How does an antibody hold a surface that mixes acidic side chains, exposed backbone and a few oily patches? Carboxylates give up their water reluctantly and need polar partners in return, while hydrophobic groups ask for a close fit. That is the problem posed by this site on a MarR family transcriptional regulator from Halobacteriales.

The target sequence is: MSANSKRSDWDSVESLDWMLSVDDRLLTYFGKHGPGLCPEAAGMLGLHVSFAEKRCETLCDHGFLRKCNTRYHLTDIGQQYLDTDE

The starting binder, an antibody Fv, is: VH: QVQLQESGPGLVKPSETLSVTCTVSGGSVDAPFAYWGWIRQPPGKGLEWIGSIYHRGKTKYNPSLKSRVTISVDTSKNQFSLKLSSVTAADTAVYYCARGDKLLNSDSVIELTKYLQHWGQGTLVTVSS VL: DIQMTQSPSTLSASVGDSVTITCRASQSISSDLAWYQQKPGKAPKLLIYKASSLQSGVPSRFSGSGSGTEFTLTISSLQPDDFATYYCQQTKSKLLTFGQGTKLEIK

Predicted complex (target, then binder):
């Protein structure tokens, strides 16, 4: 990893326009129930498992979830997302 | 690119309910990163925030208007709406809808913006007998 | 509620001038302030967020500064397109409030 990037946080902003409303529901699920399997979340949310897995992987790619031993964990970024509605 | 368009009645009689609808295109009204607001401006006067709604349905209203205001979302039409009850001539204004976004900065700290990046063109509503 | 007071209410200037508009908050809002430009018959346009950050597409002759309770918008080398009304808005509270506006008129 490069240690040379020292720019101020306020000079770079990333849009969340990639996010679907189902992604919000998945993050809310893992925030409420803790780390879990995507098929469990899909079942509770009424989603096809393959679709839910694709969205969970997308959330991992963007740093909102991390996958550990087949379970998805909410990251600090994911928790901050859930907290910003206040 | 997100575009907002207000549709309103033009004229409302005193004591009736004012209703304005904002149609969203180039984006979704239930986008999880969005913050939807209503702002009004009496002719020749300043801007007054009426209220806002988040994608999860949480609302915040201007305390001076709170008892008369309802903001709602219709996802099937990709719209959000304002209802203002018991109107008087003081409610004559241009009504604007607007959108602000949640943002992720380079430190990966999500900050809700409360400033409004996208605005509709506004619609004049006159309260008169 | 956080009250926002702008000064002056009206400002006359010529093309090429530099002008400063001031916004005062009734309590500290850190750097949580936005500036908007509004031309007659048009919706407001966001110019500056977080007191000093320039919104994309806004000319660099616009600049913002301040923190706490005192904030300024500076427009250097005024262009004909800059004659408009300017509003500040605090972004600290979930109850949004705007300043009353400053009308910038051609002298």
């Amino acid at each position: 990893m490069s240690a040379n990037s020292k720019r101020s946080d306020w000079d770079s902003v990333e849009s969340l326009d990639w996010m679907l409303s189902v992604d919000d529901r998945l993050l809310t699920y893992f925030g409420k129930h803790g780390p879990g399997l995507c098929p469990e979340a899909a079942g509770m949310l009424g989603l096809h498992v393959s679709f839910a897995e694709k969205r969970c992987e997308t959330l991992c790619d963007h740093g909102f979830l991390r996958k550990c031993n087949t379970r998805y964990h909410l990251t600090d970024i994911g928790q901050q997302y859930l907290d910003t509605d206040e | 690119q997100v575009q907002l368009q207000e549709s309103g009645p033009g004229l409302v009689k005193p004591s009736e309910t004012l209703s304005v609808t904002c149609t969203v295109s180039g984006g979704s009204v239930d986008a999880p990163f969005a913050y939807w607001g209503w702002i009004r401006q009496p002719p020749g006067k300043g801007l007054e925030w009426i209220g806002s709604i988040y994608h999860r349905g949480k609302t915040k209203y201007n305390p001076s208007l709170k008892s008369r205001v309802t903001i709602s979302v219709d996802t099937s039409k990709n719209q959000f709406s304002l209802k203002l009850s018991s109107v008087t001539a003081a409610d004559t204004a241009v009504y604007y809808c607007a959108r602000g976004d949640k943002l992720l900065n380079s430190d990966s700290v999500i900050e809700l913006t409360k400033y409004l990046q996208h605005w509709g063109q506004g619609t004049l509503v006159t309260v008169s007998s | 509620d956080i009250q926002m007071t702008q000064s002056p209410s009206t400002l006359s200037a010529s093309v090429g001038d530099s002008v400063t508009i001031t916004c005062r908050a009734s309590q500290s809002i850190s750097s949580d302030l936005a500036w908007y430009q509004q031309k007659p018959g048009k919706a407001p346009k966001l110019l500056i967020y977080k007191a000093s950050s320039l919104q994309s597409g806004v000319p660099s002759r616009f600049s913002g500064s301040g923190s706490g309770t005192e904030f300024t918008l500076t427009i250097s080398s005024l262009q004909p397109d800059d004659f408009a009304t300017y509003y500040c808005q605090q972004t600290k509270s979930k109850l949004l409030t705007f300043g009353q506006g400053t009308k910038l008129e051609i002298k």

Binder residues are marked HC or LC for heavy or light chain, and unmarked residues are the target's. Numbering runs sequentially along each chain. Every structure and every effect on binding here comes from computation, with no experiment behind it. Each step mutates the working design, the best one so far.

Would HC Pro32→Trp make the binder better? Probably not; it looks worse. The proline, in CDR-H1, rests against Met19, Leu20, Ser21 and Asp24. With tryptophan there is no reliable model of the complex, so perhaps the loop, as it stands, cannot accommodate the large ring.

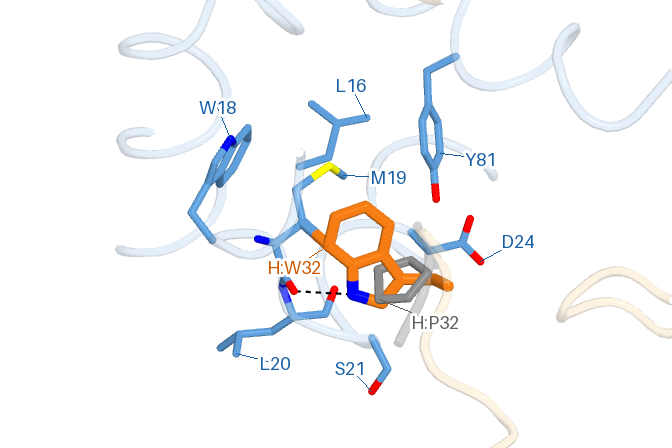
HC Pro32→Trp near Met19, Leu20, Ser21 and Asp24, with the old side chain gray, the new one orange and target residues blue. Here and below, any dashes link polar atoms that lie close in one sampled model; the text counts only contacts that most of the models share.

Is the HC Ile110→Tyr variant going to bind the target worse? Yes, worse, by prediction. This CDR-H3 isoleucine nestles among Phe64, Ile77, Tyr81 and Thr84. The variant cannot be placed with confidence, and a longer, rigid ring with a polar tip may fit that largely hydrophobic patch poorly.

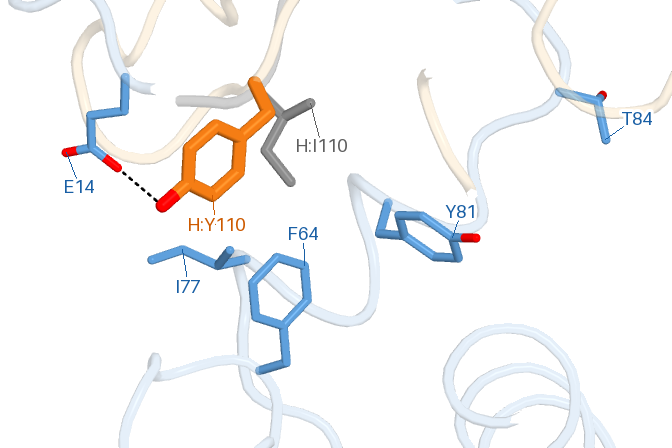
HC Ile110→Tyr with Phe64, Ile77, Tyr81 and Thr84.

In which direction does HC Phe33→His push binding? Upward, the model says. Phenylalanine only leans on Leu16 and Asp17. Histidine keeps both contacts and adds hydrogen bonds to the Leu16 backbone and to Asp17, so a ring with polar nitrogens seems to suit this loop. Elsewhere, HC Arg56 gains a hydrogen bond to the Leu82 backbone, while HC Ser106 loses two backbone bonds. The mutation is kept.

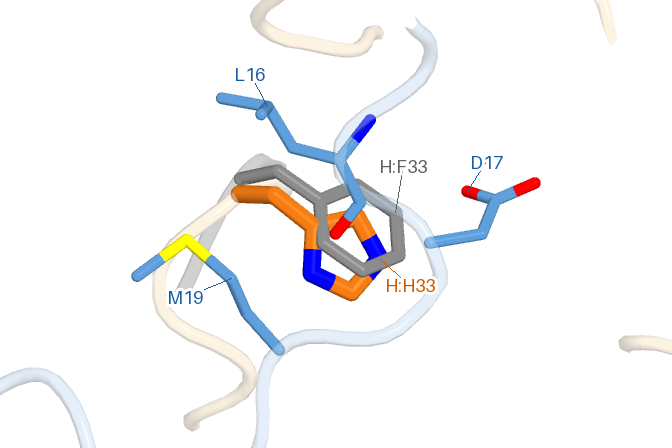
HC Phe33→His with Leu16, Asp17 and Met19.

Does HC Pro32→Ser compromise binding relative to the working design? No, it is predicted to match it. Packing against Met19, Leu20, Ser21 and Tyr81 gives way to a hydrogen bond from the serine's backbone to Tyr81. The exchange appears even, and proline stays.

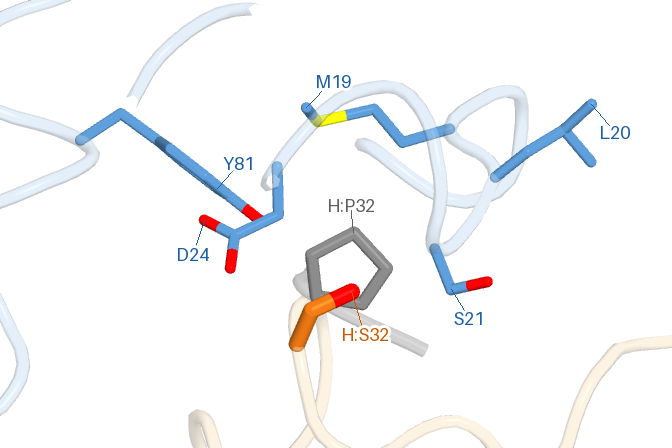
HC Pro32→Ser with Met19, Leu20, Ser21 and Tyr81.

Were the binder to carry HC Leu104→Tyr, how would it fare? Likely on par with the working design. This CDR-H3 leucine touches Glu14 and Ile77 and pairs its backbone with that of Glu14. Tyrosine keeps the pairing and adds hydrogen bonds to Glu14, Trp18 and His62. But the binder shifts and HC His55 lets go of Asp24, which may cancel the gain. Leucine remains.

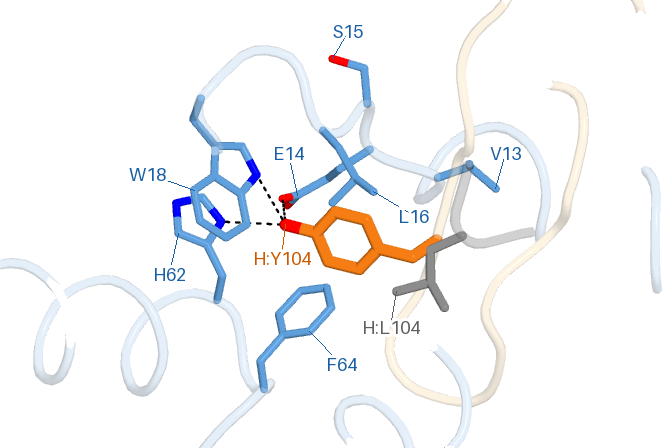
HC Leu104→Tyr with Glu14, Trp18, His62 and Phe64.

Would HC Val109→Asp with LC Lys94→Phe hurt the binder's grip? Yes, the pair is expected to weaken it. The valine only grazes Gln80, and the CDR-L3 lysine only grazes Thr84. The variant's placement is uncertain, and such faint contacts explain little, though adding an acid and removing a base could be unwelcome on an acidic target.

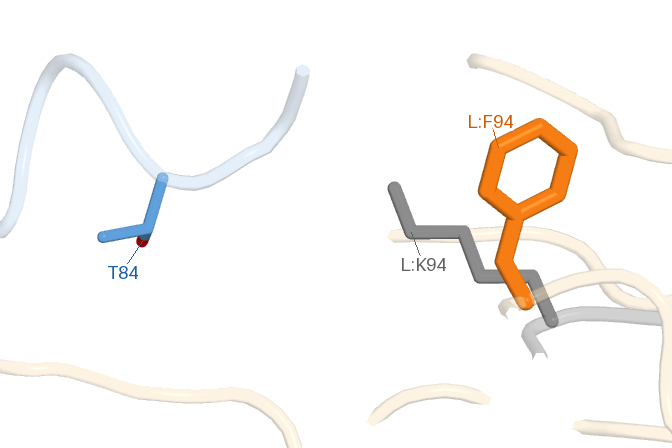
LC Lys94→Phe beside Thr84.

Would HC His55→Asn, HC Lys102→Ile and HC Leu103→Arg together make a better binder? Probably not; it looks worse. The histidine, in CDR-H2, hydrogen-bonds to Asp24 and Asp85, the lysine forms a salt bridge with Asp85, and the leucine touches Val13. No dependable complex emerges. Losing partners for Asp85 is a plausible cause, but the three effects cannot be separated.

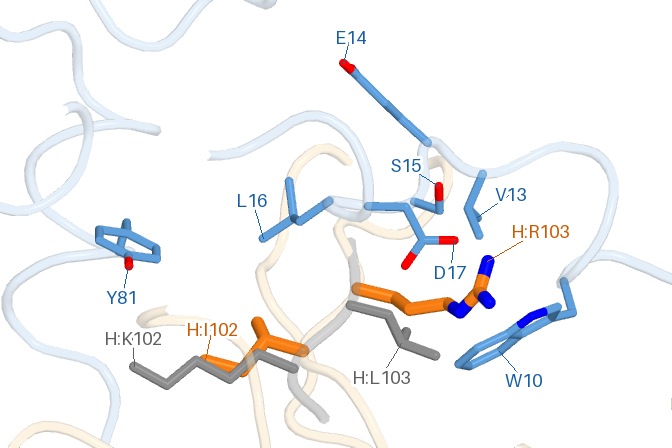
HC Leu103→Arg and HC Lys102→Ile near Val13, Leu16 and Tyr81.

Is the HC Asp30→Thr variant going to bind worse? No, about equally, in the model. Either residue merely brushes Ser21, so this CDR-H1 charge seems to matter little. Aspartate is retained.

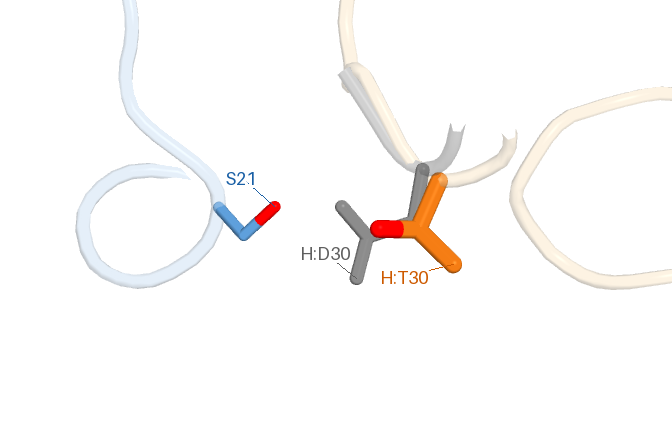
HC Asp30→Thr beside Ser21.

Which way do HC Arg56→Tyr and HC Ile110→Ala push binding? Downward, by prediction. The arginine forms salt bridges with Asp24 and Asp85, and the isoleucine packs against Phe64, Gln80, Tyr81 and Thr84. The variant has no trustworthy placement. Tyrosine cannot supply the charge and alanine cannot fill the space, so either could be responsible.

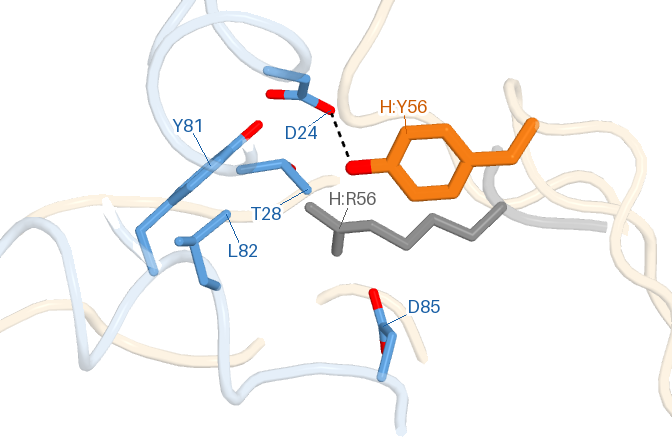
HC Arg56→Tyr with Asp24, Leu82 and Asp85.

Do HC Ser108→Gly, HC Lys114→Arg and LC Lys94→Ser compromise binding? No, they are a predicted improvement. HC Lys114, in CDR-H3, has no lasting contact, whereas arginine makes a salt bridge with the C-terminal Glu86. LC Ser94 hydrogen-bonds to that same residue, in place of lysine's faint touch on Thr84. The glycine gives up a backbone bond to Gln80. Gathering partners around Glu86 may be what helps, though no single mutation can claim the credit. All three go forward.

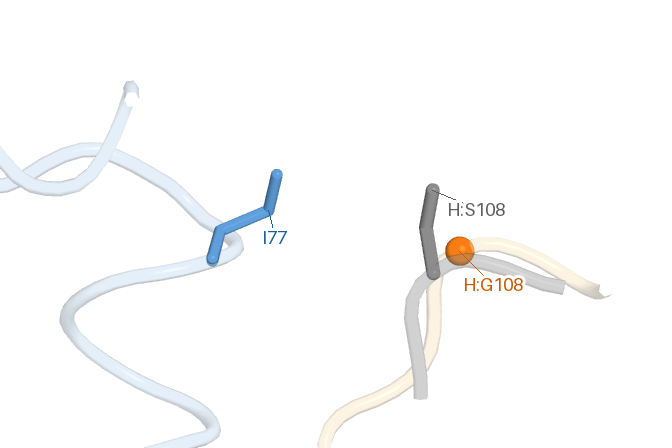
HC Ser108→Gly beside Ile77.

Were the binder to carry HC Ser106→Ala, how would it compare? Likely level with the working design. Both residues rest on Ser12, suggesting that the hydroxyl adds little at this stage. Serine stays.

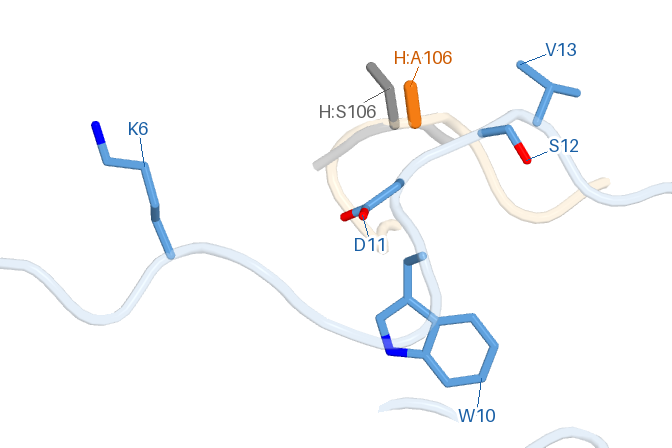
HC Ser106→Ala with Trp10, Asp11 and Ser12.

Would HC Ala31→Val with HC Pro32→Trp hurt the grip? No, it is predicted to improve it greatly. Valine reaches Ser21, where alanine had no steady partner. Tryptophan leaves proline's contacts with Met19, Leu20 and Ser21 to lie against Asp24, Tyr81 and Leu82, its backbone hydrogen-bonding to Asp24. Next door, HC His33 trades Asp17 for Met19 and Tyr81.

The same tryptophan looked harmful in the first step, so its value seems to depend on context: the valine, the mutations kept since then, or both. The pair joins the working design.

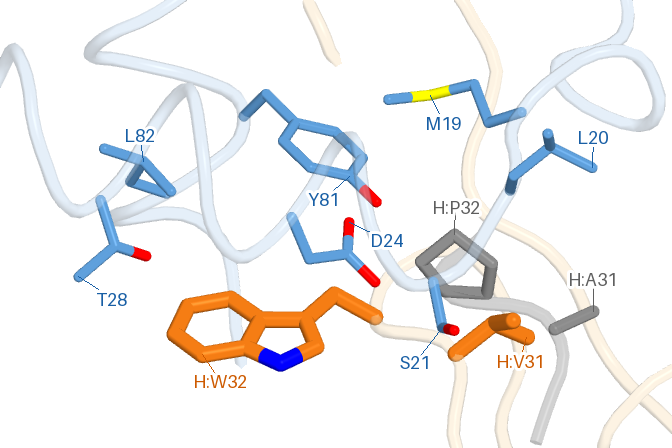
HC Pro32→Trp and HC Ala31→Val with Ser21, Asp24, Tyr81 and Leu82.

Would HC Val109→Ile make the binder better? Probably not; it looks unchanged. Valine skims Gln80, and isoleucine skims Gln80 and Trp10. The extra carbon apparently finds little to hold, and the mutation is set aside.

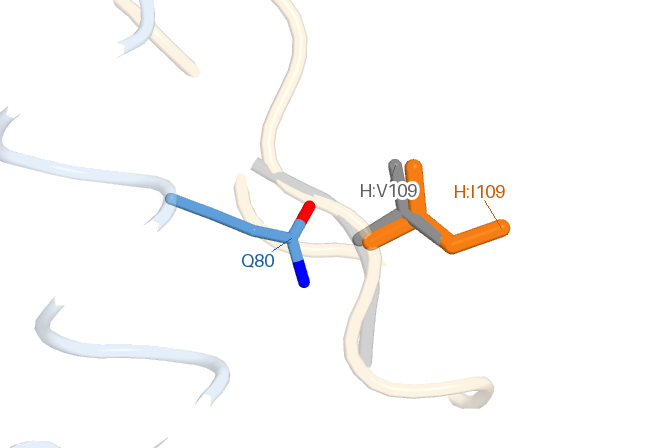
HC Val109→Ile beside Gln80.

Is a variant with HC Asp30→Gln, HC Tyr54→Asn and HC Leu104→His going to bind worse? Yes, far worse, by prediction. The aspartate is peripheral, but the CDR-H2 tyrosine lies against Glu86, and the leucine against Glu14 and Ile77. No convincing complex is found. Since HC Asp30 and HC Leu104 have each tolerated a replacement, losing the tyrosine is suspect, but these particular substitutions are untested alone.

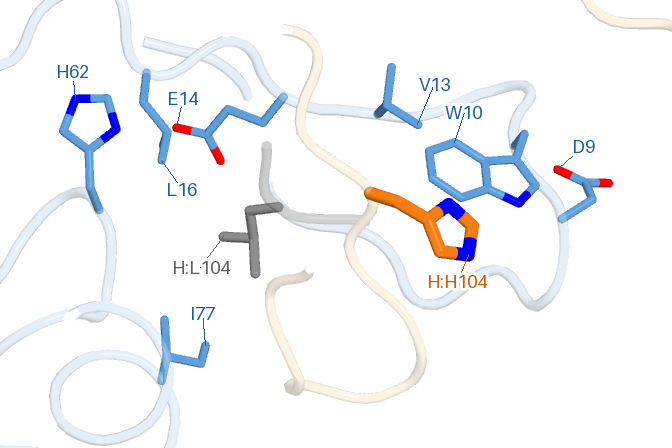
HC Leu104→His laid onto the earlier design's pose, near Val13, Glu14 and Ile77.

In which direction do HC Asp101→Glu, HC Asp107→Gly and HC Val109→Ile, all in CDR-H3, push binding? Upward, as modelled. Glutamate remains near the like-charged Asp17, just as aspartate was. Glycine removes an acid that grazed Ser8 and itself brushes Asp9, while isoleucine now packs against Ser5. Nearby, HC Asn105 gains a hydrogen bond to Ser5, and HC Ser106 pairs backbones with Asp9.

Isoleucine alone made no difference, so the gain seems to need one or both of its companions. Perhaps a more flexible, less acidic loop settles closer to the target's N-terminal stretch. All three are kept.

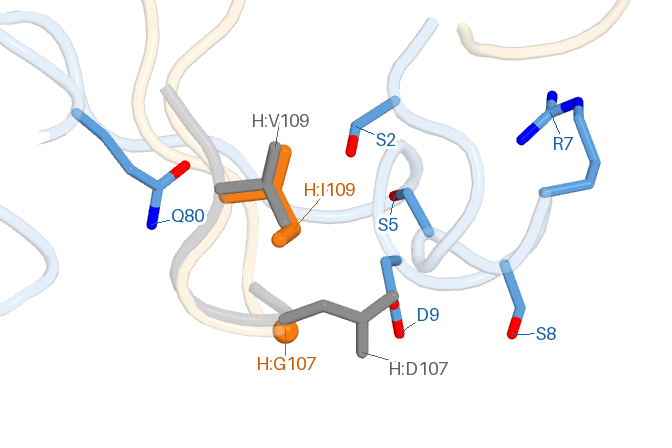
HC Val109→Ile and HC Asp107→Gly with Ser5, Ser8, Asp9 and Gln80.

Do HC Arg56→Tyr, HC Lys102→Tyr and LC Tyr49→Ser compromise binding? Yes, severely, the prediction says. The arginine pairs with Asp85, and the lysine hydrogen-bonds to the backbones of Tyr81 and Thr84. The framework tyrosine bonds to the Trp10 backbone and touches Val13. The variant cannot be positioned reliably, and stripping two positive charges and a ring at once leaves the blame undivided.

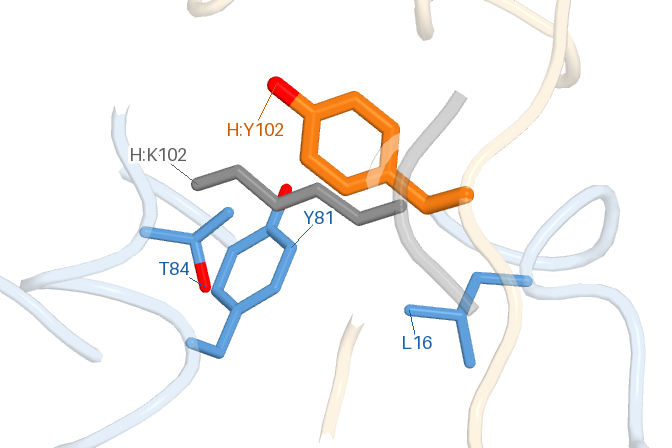
HC Lys102→Tyr with Leu16, Tyr81 and Thr84.

Were the binder to carry HC Leu103→Tyr, HC Asn105→His and LC Ser31→Ile, how would it fare? Likely worse than the working design. Tyrosine keeps leucine's contact with Val13 but loses Trp10. Histidine also settles on Val13, abandoning asparagine's contacts with Ser5, Asp9 and Trp10. In CDR-L1, isoleucine loses serine's light touch on Arg7. Hydrogen bonds from HC Ser106, LC Tyr49 and LC Lys50 vanish too, suggesting that the hold on the N-terminal stretch loosens.

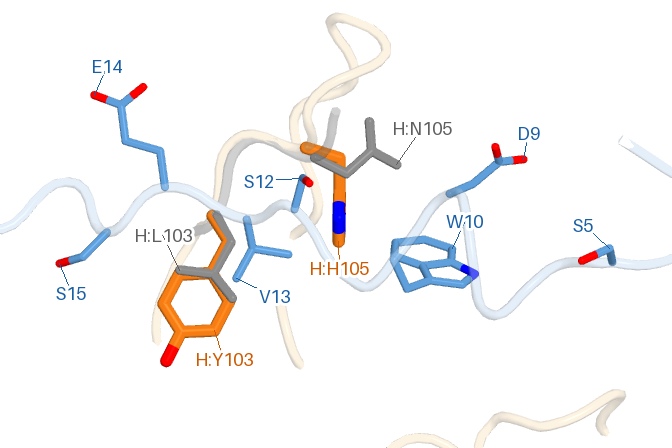
HC Asn105→His and HC Leu103→Tyr with Ser5, Asp9, Trp10 and Val13.

Would HC Ile109→Thr with HC Glu111→Asn hurt the grip? Yes, it is expected to weaken it greatly. The isoleucine lies against Ser5 and the glutamate against Trp10, and the variant yields no credible complex. Both replacements are shorter and may fail to reach those partners, though the contacts hardly explain so large a drop.

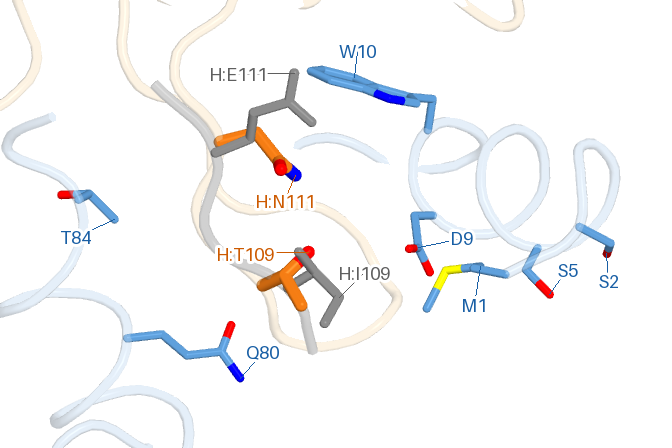
HC Ile109→Thr and HC Glu111→Asn with Ser5, Asp9 and Trp10.

The best design overall is therefore the one from the fifteenth step, with a confidently modelled interface and predicted binding far better than at the start.

Its sequence is: VH: QVQLQESGPGLVKPSETLSVTCTVSGGSVDVWHAYWGWIRQPPGKGLEWIGSIYHRGKTKYNPSLKSRVTISVDTSKNQFSLKLSSVTAADTAVYYCARGEKLLNSGGIIELTRYLQHWGQGTLVTVSS VL: DIQMTQSPSTLSASVGDSVTITCRASQSISSDLAWYQQKPGKAPKLLIYKASSLQSGVPSRFSGSGSGTEFTLTISSLQPDDFATYYCQQTKSSLLTFGQGTKLEIK

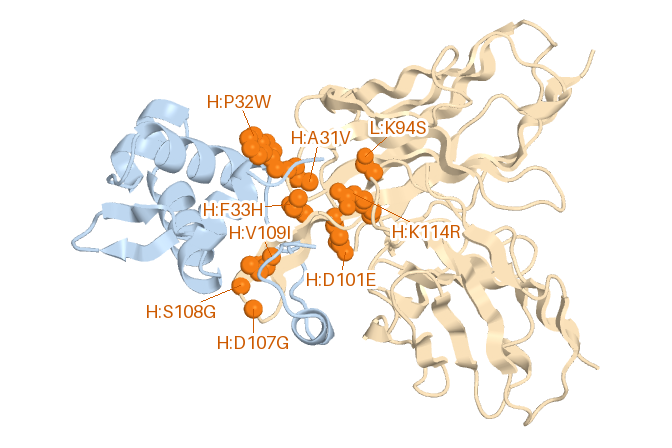
The whole final complex, with the target pale blue, the binder pale orange and side chains that differ from the start as orange spheres.

So what does this target want? The predictions favor hydrophobic packing around Tyr81: a medium-sized aliphatic side chain at HC Ile110, which also meets Phe64 and Ile77, and the large ring of HC Trp32, accompanied by HC Val31. Beside them, HC His33 offers a ring that can hydrogen-bond to the Leu16 backbone. Near the acidic C-terminus they favor long, basic side chains, with HC Arg56 at Asp85 and HC Lys102 at the Tyr81 and Thr84 backbones, while HC Tyr54 covers Glu86.

They also favor a CDR-H3 that follows the target's backbone, through HC Leu104 and HC Ser106, with glycines at HC 107 and 108 and a compact hydrogen-bonding side chain at HC Asn105. HC Leu103, HC Glu111 and LC Tyr49 gather around Trp10. Many of these preferences rest on grouped mutations and are tentative. On this evidence, avoid enlarging or shrinking HC Ile110, removing the basic residues at HC 56 and 102, and disturbing the contacts around Trp10.